# Reshaping an antibody against a ribosomal subunit interface protein

The target was the ribosomal subunit interface protein from Echinimonadaceae.

Target sequence: MNIEITCKTMPVTPSIREHISYAFSKLERLDVQLINPRVVIEKDGNDIMVEARILTPGNEIFAKANHENFQTATNRLVDKLKQQVIRHRGKQTTARTQAA

Starting antibody Fv, numbered sequentially along each chain: VH: EVKLEESGGGLVQPGGSMKLSCAASGFTVSDQSMDWVRQSPEKGLEWVAEIDQEGDKIAIHYAESVKGRFTVSRDDSKSSVYLQMNSLRAEDTGIYYCSGFSLYYWGQGTLVTVSA VL: QVVLTQSPGIMSASPGEKVTITCSASSSVNSIYWFQQKPGTSPKLWIYSTSNLVSGVPARFRGSGSGTSYSLTISRMEAEDAATYYCQQSSRNSITFGGGTKLEIK

The predicted pose of the binder on its target:
Amino acid sequence: MNIEITCKTMPVTPSIREHISYAFSKLERLDVQLINPRVVIEKDGNDIMVEARILTPGNEIFAKANHENFQTATNRLVDKLKQQVIRHRGKQTTARTQAA
Amino acid sequence: EVKLEESGGGLVQPGGSMKLSCAASGFTVSDQSMDWVRQSPEKGLEWVAEIDQEGDKIAIHYAESVKGRFTVSRDDSKSSVYLQMNSLRAEDTGIYYCSGFSLYYWGQGTLVTVSA
Amino acid sequence: QVVLTQSPGIMSASPGEKVTITCSASSSVNSIYWFQQKPGTSPKLWIYSTSNLVSGVPARFRGSGSGTSYSLTISRMEAEDAATYYCQQSSRNSITFGGGTKLEIK
């Protein structure tokens, strides 16, 4: 998954890219097309804010999370995105089967 | 330092049962996707199962070849992941690896031999 | 399920030689991961998300590809690169590995 990463307050290091990559690999395992994932990282006081936008067929998902620990913020972000993918799939499936 | 150590392998007859353990250290086991992967000369590397945290609940997935026979579980207080294997077959023979961080880190493996 | 076919199955290379290992997917995948395994050890993640080297992997390694066609390249073979290499993908609730390429030093 090619992830566009922007960090406003620090360089995007290989360690940051690696961590984002394996956290987002959980989304790769879902049966859904993920298009143009973009991640923004910035410092927000004592916290690190992480935010992501991803296109899916017929939708766009967006989430953000804050935590003083970068890994925890990223894990929370991915959990929120995963829940949106699962919820959107349910709506899409229900709409098609519900028409019957 | 991330460290994974498998145990519980050995010799078992077809139709038997065996439980594998994976002791994890250097991270919180509930924060990461944990996987079982096996390796045999005949089939190479084969993914077996995933256990991960999804909000307040645990998400579990199995390879079709083991579904209904294998059960993965996690004990956060012991920092451990388990694989209960039932109705074992000869084709389940192999080295079983515990892996974490979506296959980024691997243990040393434990050998399971299913032979009459 | 996505089938990954690696080629060649076995090859030898002299020191300094360029090495290319291929991984072909039965259907389009988002990315390919590469693992290195030496005898008596577990697989090690070597290249993630098609082209990113894991920290500590020598710069002579390169990953590339898209869609159904991927490759791992070593610009100049060294003795320590002798190992078996596996490709892996995780698309569509399908986690599969290639059959492996055993790379030997001459």
């Amino acid at each position: 998954m090619n992830i566009e990463i922007t960090c406003k307050t620090m360089p995007v290091t290989p360690s940051i890219r690696e961590h984002i990559s394996y956290a987002f690999s959980k989304l790769e395992r879902l049966d859904v097309q993920l298009i143009n994932p973009r991640v923004v990282i910035e410092k927000d006081g004592n916290d690190i804010m992480v935010e992501a936008r991803i296109l899916t067929p017929g939708n766009e998902i967006f989430a953000k999370a804050n935590h003083e620990n970068f890994q925890t913020a990223t894990n929370r972000l991915v959990d929120k995105l995963k829940q949106q993918v699962i919820r959107h799939r349910g709506k899409q499936t229900t709409a098609r089967t519900q028409a019957a | 330092e991330v460290k994974l150590e498998e145990s519980g392998g050995g010799l078992v007859q077809p139709g038997g049962s065996m439980k594998l353990s994976c002791a994890a250290s250097g991270f919180t086991v509930s924060d990461q996707s944990m996987d079982w992967v096996r390796q045999s000369p005949e089939k190479g590397l084969e993914w077996v199962a995933e256990i991960d945290q999804e909000g307040d609940k645990i998400a579990i997935h199995y390879a079709e070849s083991v579904k209904g026979r294998f059960t993965v579980s996690r004990d956060d207080s012991k920092s451990s992941v388990y694989l209960q294997m039932n109705s074992l077959r000869a084709e389940d023979t192999g080295i079983y690896y515990c892996s974490g961080f979506s296959l980024y880190y691997w243990g040393q493996g434990t050998l399971v031999t299913v032979s009459a | 399920q996505v089938v990954l076919t690696q080629s060649p199955g076995i090859m030898s290379a002299s020191p300094g030689e360029k090495v290319t290992i291929t991984c072909s997917a039965s259907s389009s995948v988002n990315s390919i991961y590469w693992f290195q395994q030496k005898p008596g050890t577990s697989p090690k993640l070597w290249i993630y998300s098609t082209s990113n080297l894991v920290s500590g992997v020598p710069a002579r390694f390169r990953g590339s590809g898209s869609g159904t066609s991927y490759s791992l390249t070593i610009s100049r073979m060294e003795a320590e690169d002798a190992a078996t290499y596996y490709c892996q993908q995780s698309s569509r609730n399908s986690i599969t590995f290639g059959g492996g390429t055993k790379l030997e030093i001459k």

All structures and binding outcomes here were computed, and none was checked by experiment.

## The light-chain loops and CDR-H3

Light-chain Ser31Arg + Ser91Asp was predicted to be very harmful. Ser31 had hydrogen-bonded to target Glu28 and the backbone of target Met1, while Ser91 lay at the edge of Glu28. The variant could not be placed reliably on the target. An aspartate near Glu28 may have been repelled, but neither swap was tested alone.

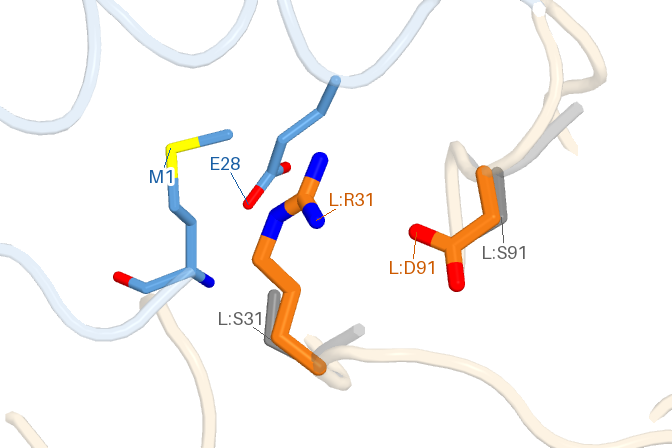
Light-chain Ser31Arg + Ser91Asp on the earlier pose near target Met1 and Glu28, with old side chains gray, new ones orange and target residues blue. Throughout, dashed lines are the polar contacts of just the one model drawn; the text counts only contacts that most of the models share.

With heavy-chain Leu103Trp, predicted affinity was far lower. Leu103 had only grazed target Arg29, and no dependable complex emerged with tryptophan, so the contacts did not explain the loss.

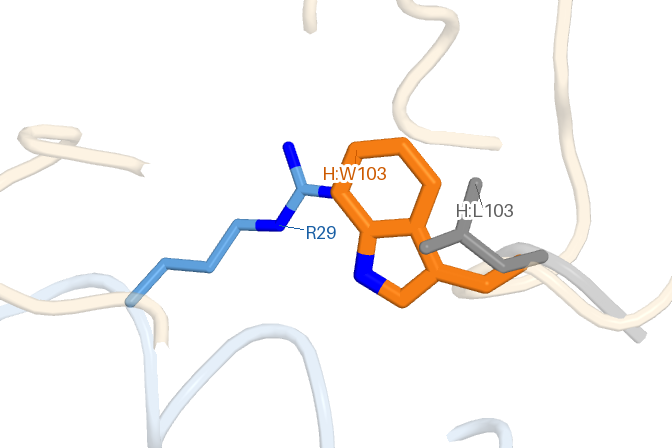
Heavy-chain Leu103Trp beside target Arg29.

Heavy-chain Tyr104Phe + light-chain Tyr33Phe made the modelled interaction much weaker. Tyr104 had rested against target Tyr22, and Tyr33 had hydrogen-bonded to target Glu28. Phenylalanine keeps the ring but lacks the hydroxyl needed for that bond. This was a plausible cost, although the binding mode was uncertain and either swap could have mattered.

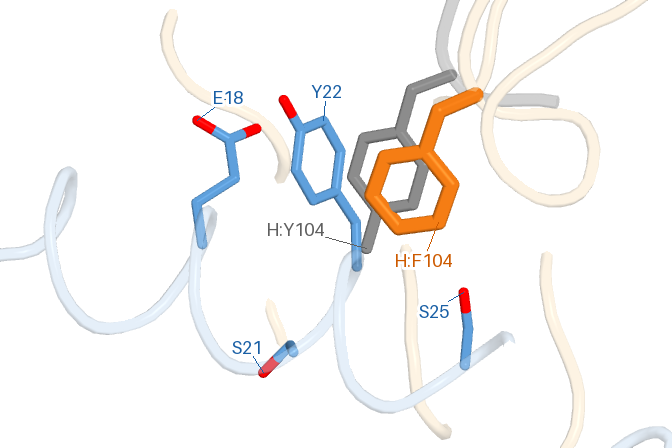
Heavy-chain Tyr104Phe with target Glu18, Ser21, Tyr22 and Ser25.

The heavy-chain Phe101Tyr + Ser102Lys variant was expected to be a much weaker binder. Phe101 had leaned on target Tyr22, and Ser102 had hydrogen-bonded to target Ser25. No clear arrangement replaced these contacts, perhaps because an extra hydroxyl or a long, charged side chain fitted poorly against the helix.

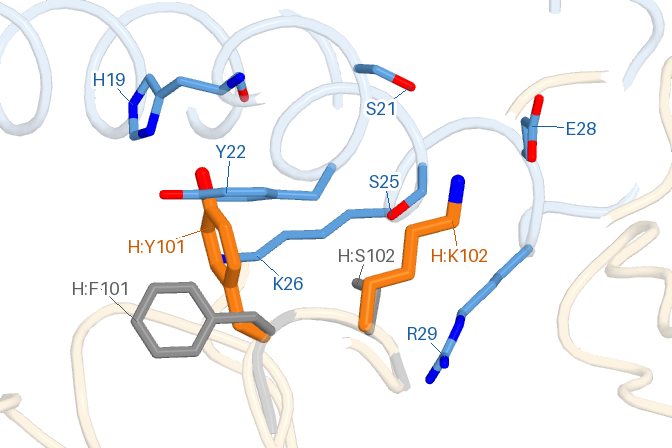
Heavy-chain Phe101Tyr + Ser102Lys on the earlier pose, near target Tyr22, Ser25 and Lys26.

Heavy-chain Tyr104Leu lowered predicted affinity sharply and left the placement unresolved. Leucine is hydrophobic but has no flat ring, which suggested that the contact with target Tyr22 needed more than a greasy side chain.

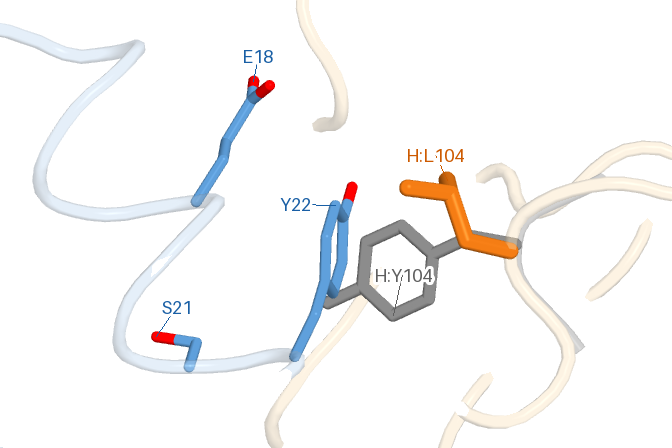
Heavy-chain Tyr104Leu beside target Glu18, Ser21 and Tyr22.

## Along the target helix from Tyr22 to Arg29

Heavy-chain Ser33Arg + Glu50Asp was predicted to be strongly harmful. Both original residues had held target Arg29, Ser33 by a hydrogen bond and Glu50 by a salt bridge. Adding a positive charge and shortening the acid could each have disturbed that grip, but there was no trustworthy structure to check.

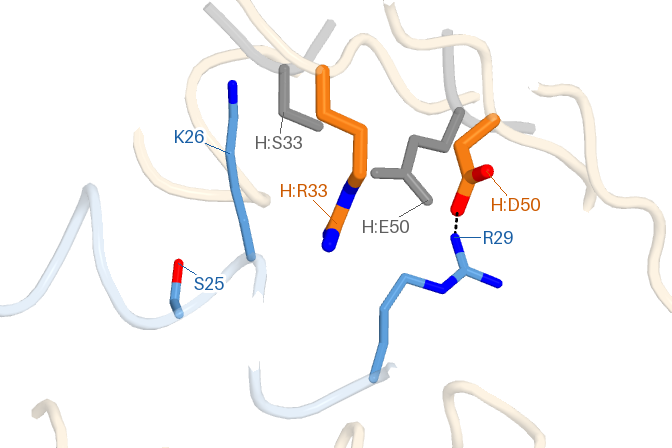
Heavy-chain Ser33Arg + Glu50Asp with target Ser25, Lys26 and Arg29.

With heavy-chain Ser102Gln, predicted affinity was far higher, and this variant replaced the starting design as the running best. Glutamine kept the hydrogen bond to target Ser25, lay against target Tyr22 and Lys26, and added hydrogen bonds with Tyr22. Its length and neutral amide probably let it cover more of the helix while still bonding to it.

Nearby, heavy-chain Phe101 gained contacts with target His19 and Tyr22, and heavy-chain Asp31 formed a salt bridge with target Arg76. Some links to target Arg29 were lost, including a salt bridge from heavy-chain Asp35.

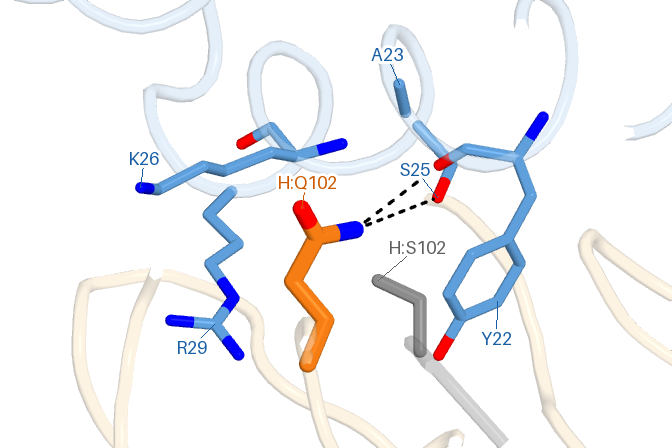
Heavy-chain Ser102Gln among target Tyr22, Ser25 and Lys26.

On that background, heavy-chain Tyr104Ser + light-chain Tyr48Trp greatly weakened the modelled interaction. Both tyrosines had touched target Tyr22, and Tyr48, a framework residue, had also met target Ser21. Removing one ring and enlarging the other may have spoiled this fit, though the new geometry remained uncertain.

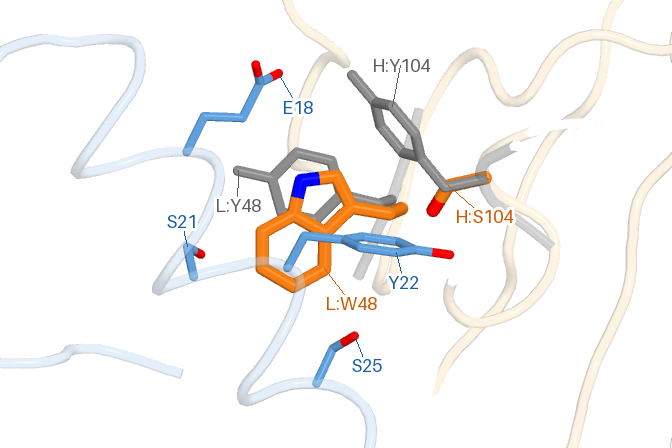
Heavy-chain Tyr104Ser + light-chain Tyr48Trp on the earlier pose, near target Ser21 and Tyr22.

A much weaker binder was expected from heavy-chain Phe101Ile. Phenylalanine had spanned target His19, Tyr22 and Ala23, whereas isoleucine scarcely reached Tyr22. The antibody shifted, and heavy-chain Gln102 lost part of its own hold on Tyr22. The broad ring appeared to seat the whole loop.

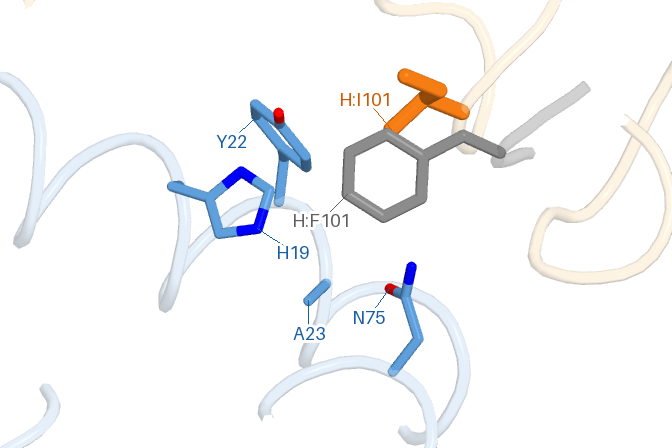
Heavy-chain Phe101Ile with target His19, Tyr22 and Ala23.

## Around CDR-H2 and CDR-L3

Heavy-chain Glu54Asp + light-chain Arg92Ile was predicted to be helpful, and both swaps entered the running best. The shorter acid kept the salt bridge to target Lys82 but gave up packing against Lys82 and Ile86. Ile92 still bonded to target Arg29 through its backbone and also nestled against target Leu30. A nonpolar side chain may have suited that leucine better than arginine did, but the swaps' effects could not be separated.

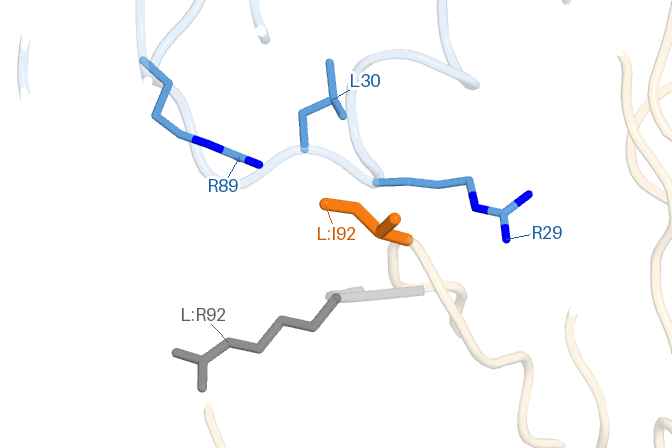
Light-chain Arg92Ile near target Arg29, Leu30 and Arg89, with the old binder laid onto the new pose.

Predicted affinity was lower with heavy-chain Glu50Tyr. The salt bridge to target Arg29 gave way to a glancing contact, and light-chain Ser91 and Ile92 lost backbone hydrogen bonds to the same arginine. The negative charge probably helped position Arg29 for both chains.

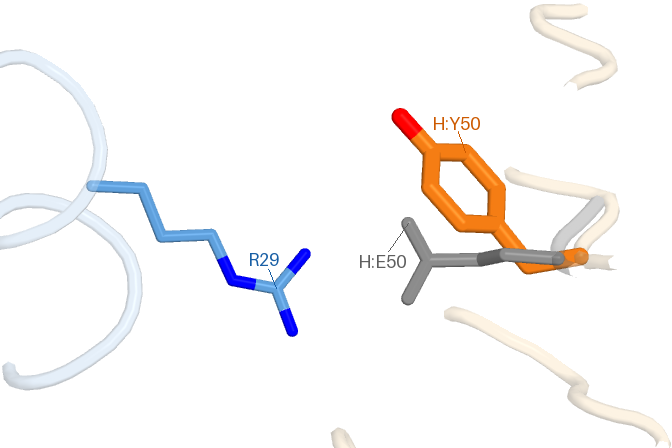
Heavy-chain Glu50Tyr beside target Arg29.

Heavy-chain Gln53Ile + light-chain Ser31Ala + light-chain Ser94Thr strengthened the modelled interaction and became the running best. Ile53 settled against target Asp79, which glutamine had hardly reached, and the backbone of heavy-chain Gly55 gained a hydrogen bond there. Ala31 traded a hydrogen bond with target Glu28 for simple packing, while position 94 stayed marginal to target Arg29.

Heavy-chain Asp52 lost its salt bridge to target Lys82, and heavy-chain Gln102 its bond to target Ser25. A closer fit at Asp79 may have outweighed these losses, though no single swap could be credited.

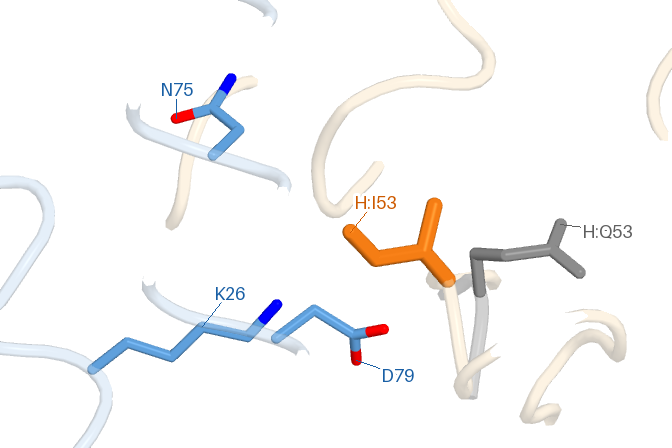
Heavy-chain Gln53Ile with target Lys26, Asn75 and Asp79.

## The rim and the Arg29 site

Heavy-chain Gln32Ser was predicted to be harmless but no real help, so it was not kept. Both side chains only skimmed target Asn75, consistent with a minor role.

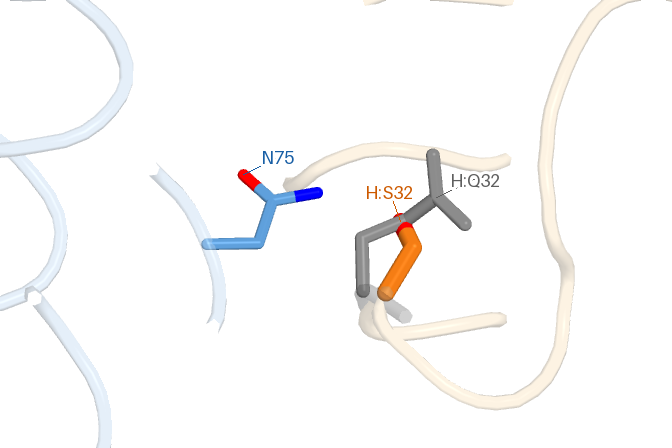
Heavy-chain Gln32Ser beside target Asn75.

Combining heavy-chain Glu50Pro + light-chain Ser90Thr + light-chain Ser91Ala gave far lower predicted affinity. All three original residues had engaged target Arg29, through a salt bridge, packing and a backbone hydrogen bond respectively. No convincing complex formed in the model. Proline removed the charge and may have distorted the backbone, but the light-chain swaps could also have contributed.

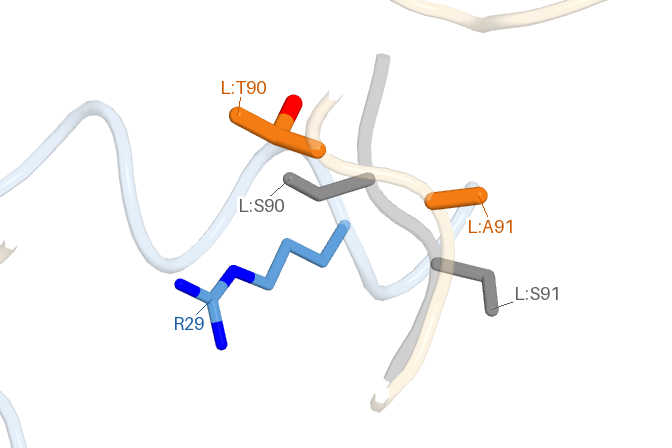
Light-chain Ser90Thr + Ser91Ala beside target Arg29.

## Across the loops of both chains

Heavy-chain Asp52Tyr + heavy-chain Gln102Asp + light-chain Ala31Asn was expected to bind much more weakly. Tyr52 found no stable partner in place of the salt bridge to target Lys26. Asp102 stayed against target Tyr22 and Lys26 but lacked glutamine's side-chain bonds to their backbone, while Asn31 hydrogen-bonded to target Glu28. The antibody moved, and CDR-H2 lost contacts with target Asp79 and Gln83, suggesting that the damage spread beyond the swapped sites.

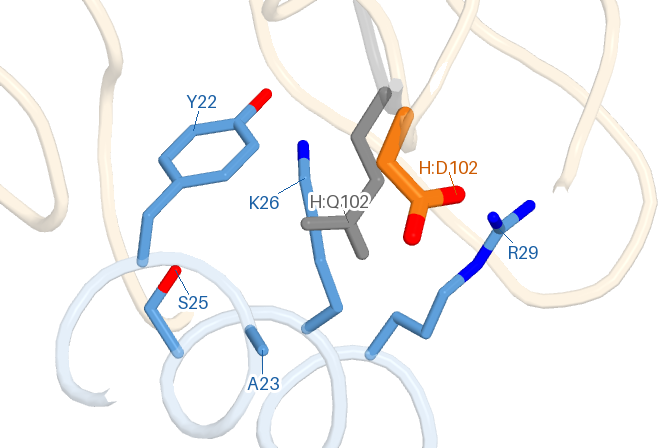
Heavy-chain Gln102Asp among target Tyr22, Ser25 and Lys26.

With heavy-chain Gly55His + light-chain Asn30Phe + light-chain Ile95Trp, the modelled interaction became far weaker. Each new ring found a surface on the target: His55 at Gln83, Phe30 at Glu28 and Asp31, and Trp95 at Arg29. However, Gly55's backbone bond to target Asp79 disappeared, as did Asn30's bonds to the backbone of target Glu28 and Leu30. Added bulk apparently could not replace these hydrogen bonds.

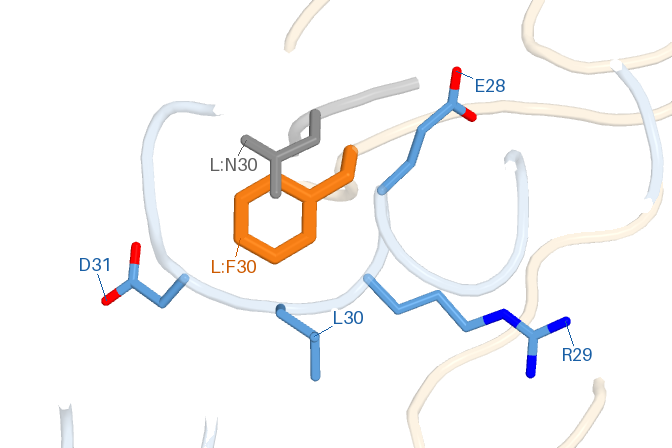
Light-chain Asn30Phe with target Glu28, Arg29, Leu30 and Asp31.

Heavy-chain Gln102Asn + heavy-chain Leu103Pro + light-chain Ser91Gly was predicted to be very harmful. The shorter amide bonded to target Asn75 instead of the backbone of target Tyr22 and Lys26. Pro103, like leucine, made little contact, and Gly91 kept the backbone bond to target Arg29. Reduced reach or a loop reshaped by proline may have been responsible.

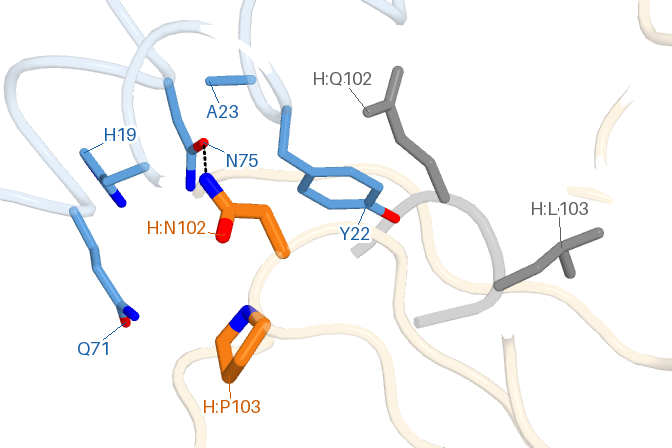
Heavy-chain Gln102Asn + Leu103Pro near target Tyr22, Gln71 and Asn75, with the old binder laid onto the new pose.

## The whole interface

The best design overall carried heavy-chain Gln53Ile + Glu54Asp + Ser102Gln and light-chain Ser31Ala + Arg92Ile + Ser94Thr. Its predicted affinity was far higher than the starting design's, and its interface was modelled with confidence.

Final sequence: VH: EVKLEESGGGLVQPGGSMKLSCAASGFTVSDQSMDWVRQSPEKGLEWVAEIDIDGDKIAIHYAESVKGRFTVSRDDSKSSVYLQMNSLRAEDTGIYYCSGFQLYYWGQGTLVTVSA VL: QVVLTQSPGIMSASPGEKVTITCSASSSVNAIYWFQQKPGTSPKLWIYSTSNLVSGVPARFRGSGSGTSYSLTISRMEAEDAATYYCQQSSINTITFGGGTKLEIK

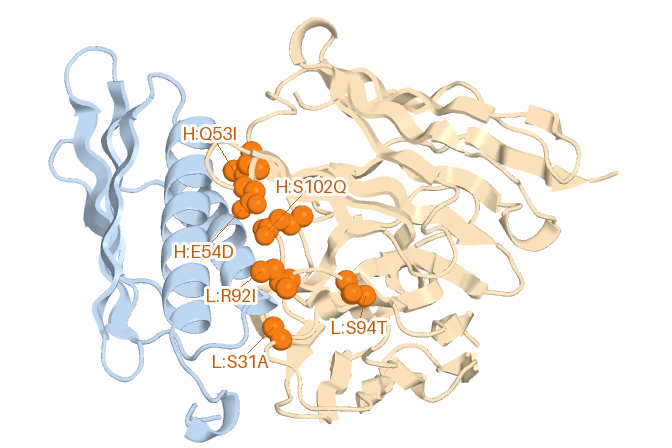
The final complex, with the target pale blue, the binder pale orange and side chains that differ from the start as orange spheres.

Around target Tyr22, the predictions favored aromatic residues: heavy-chain Phe101 and Tyr104, accompanied by light-chain Tyr33 and Tyr48. Beside them they favored a long, neutral amide at heavy-chain 102, the only gain traced to a single swap. Target Arg29 and Lys26 were best met by the acids heavy-chain Glu50 and Asp52, with the CDR-L3 backbone also holding Arg29.

Less certainly, since the evidence came from combined swaps, they favored isoleucine at heavy-chain 53 and light-chain 92, aspartate at heavy-chain 54, small residues at heavy-chain 55 and light-chain 31, and a hydrogen-bonding asparagine at light-chain 30. They argued against replacing the CDR-H3 rings with aliphatic side chains, removing the acid facing target Arg29, placing tryptophan at heavy-chain 103, and trading backbone hydrogen bonds for bulk.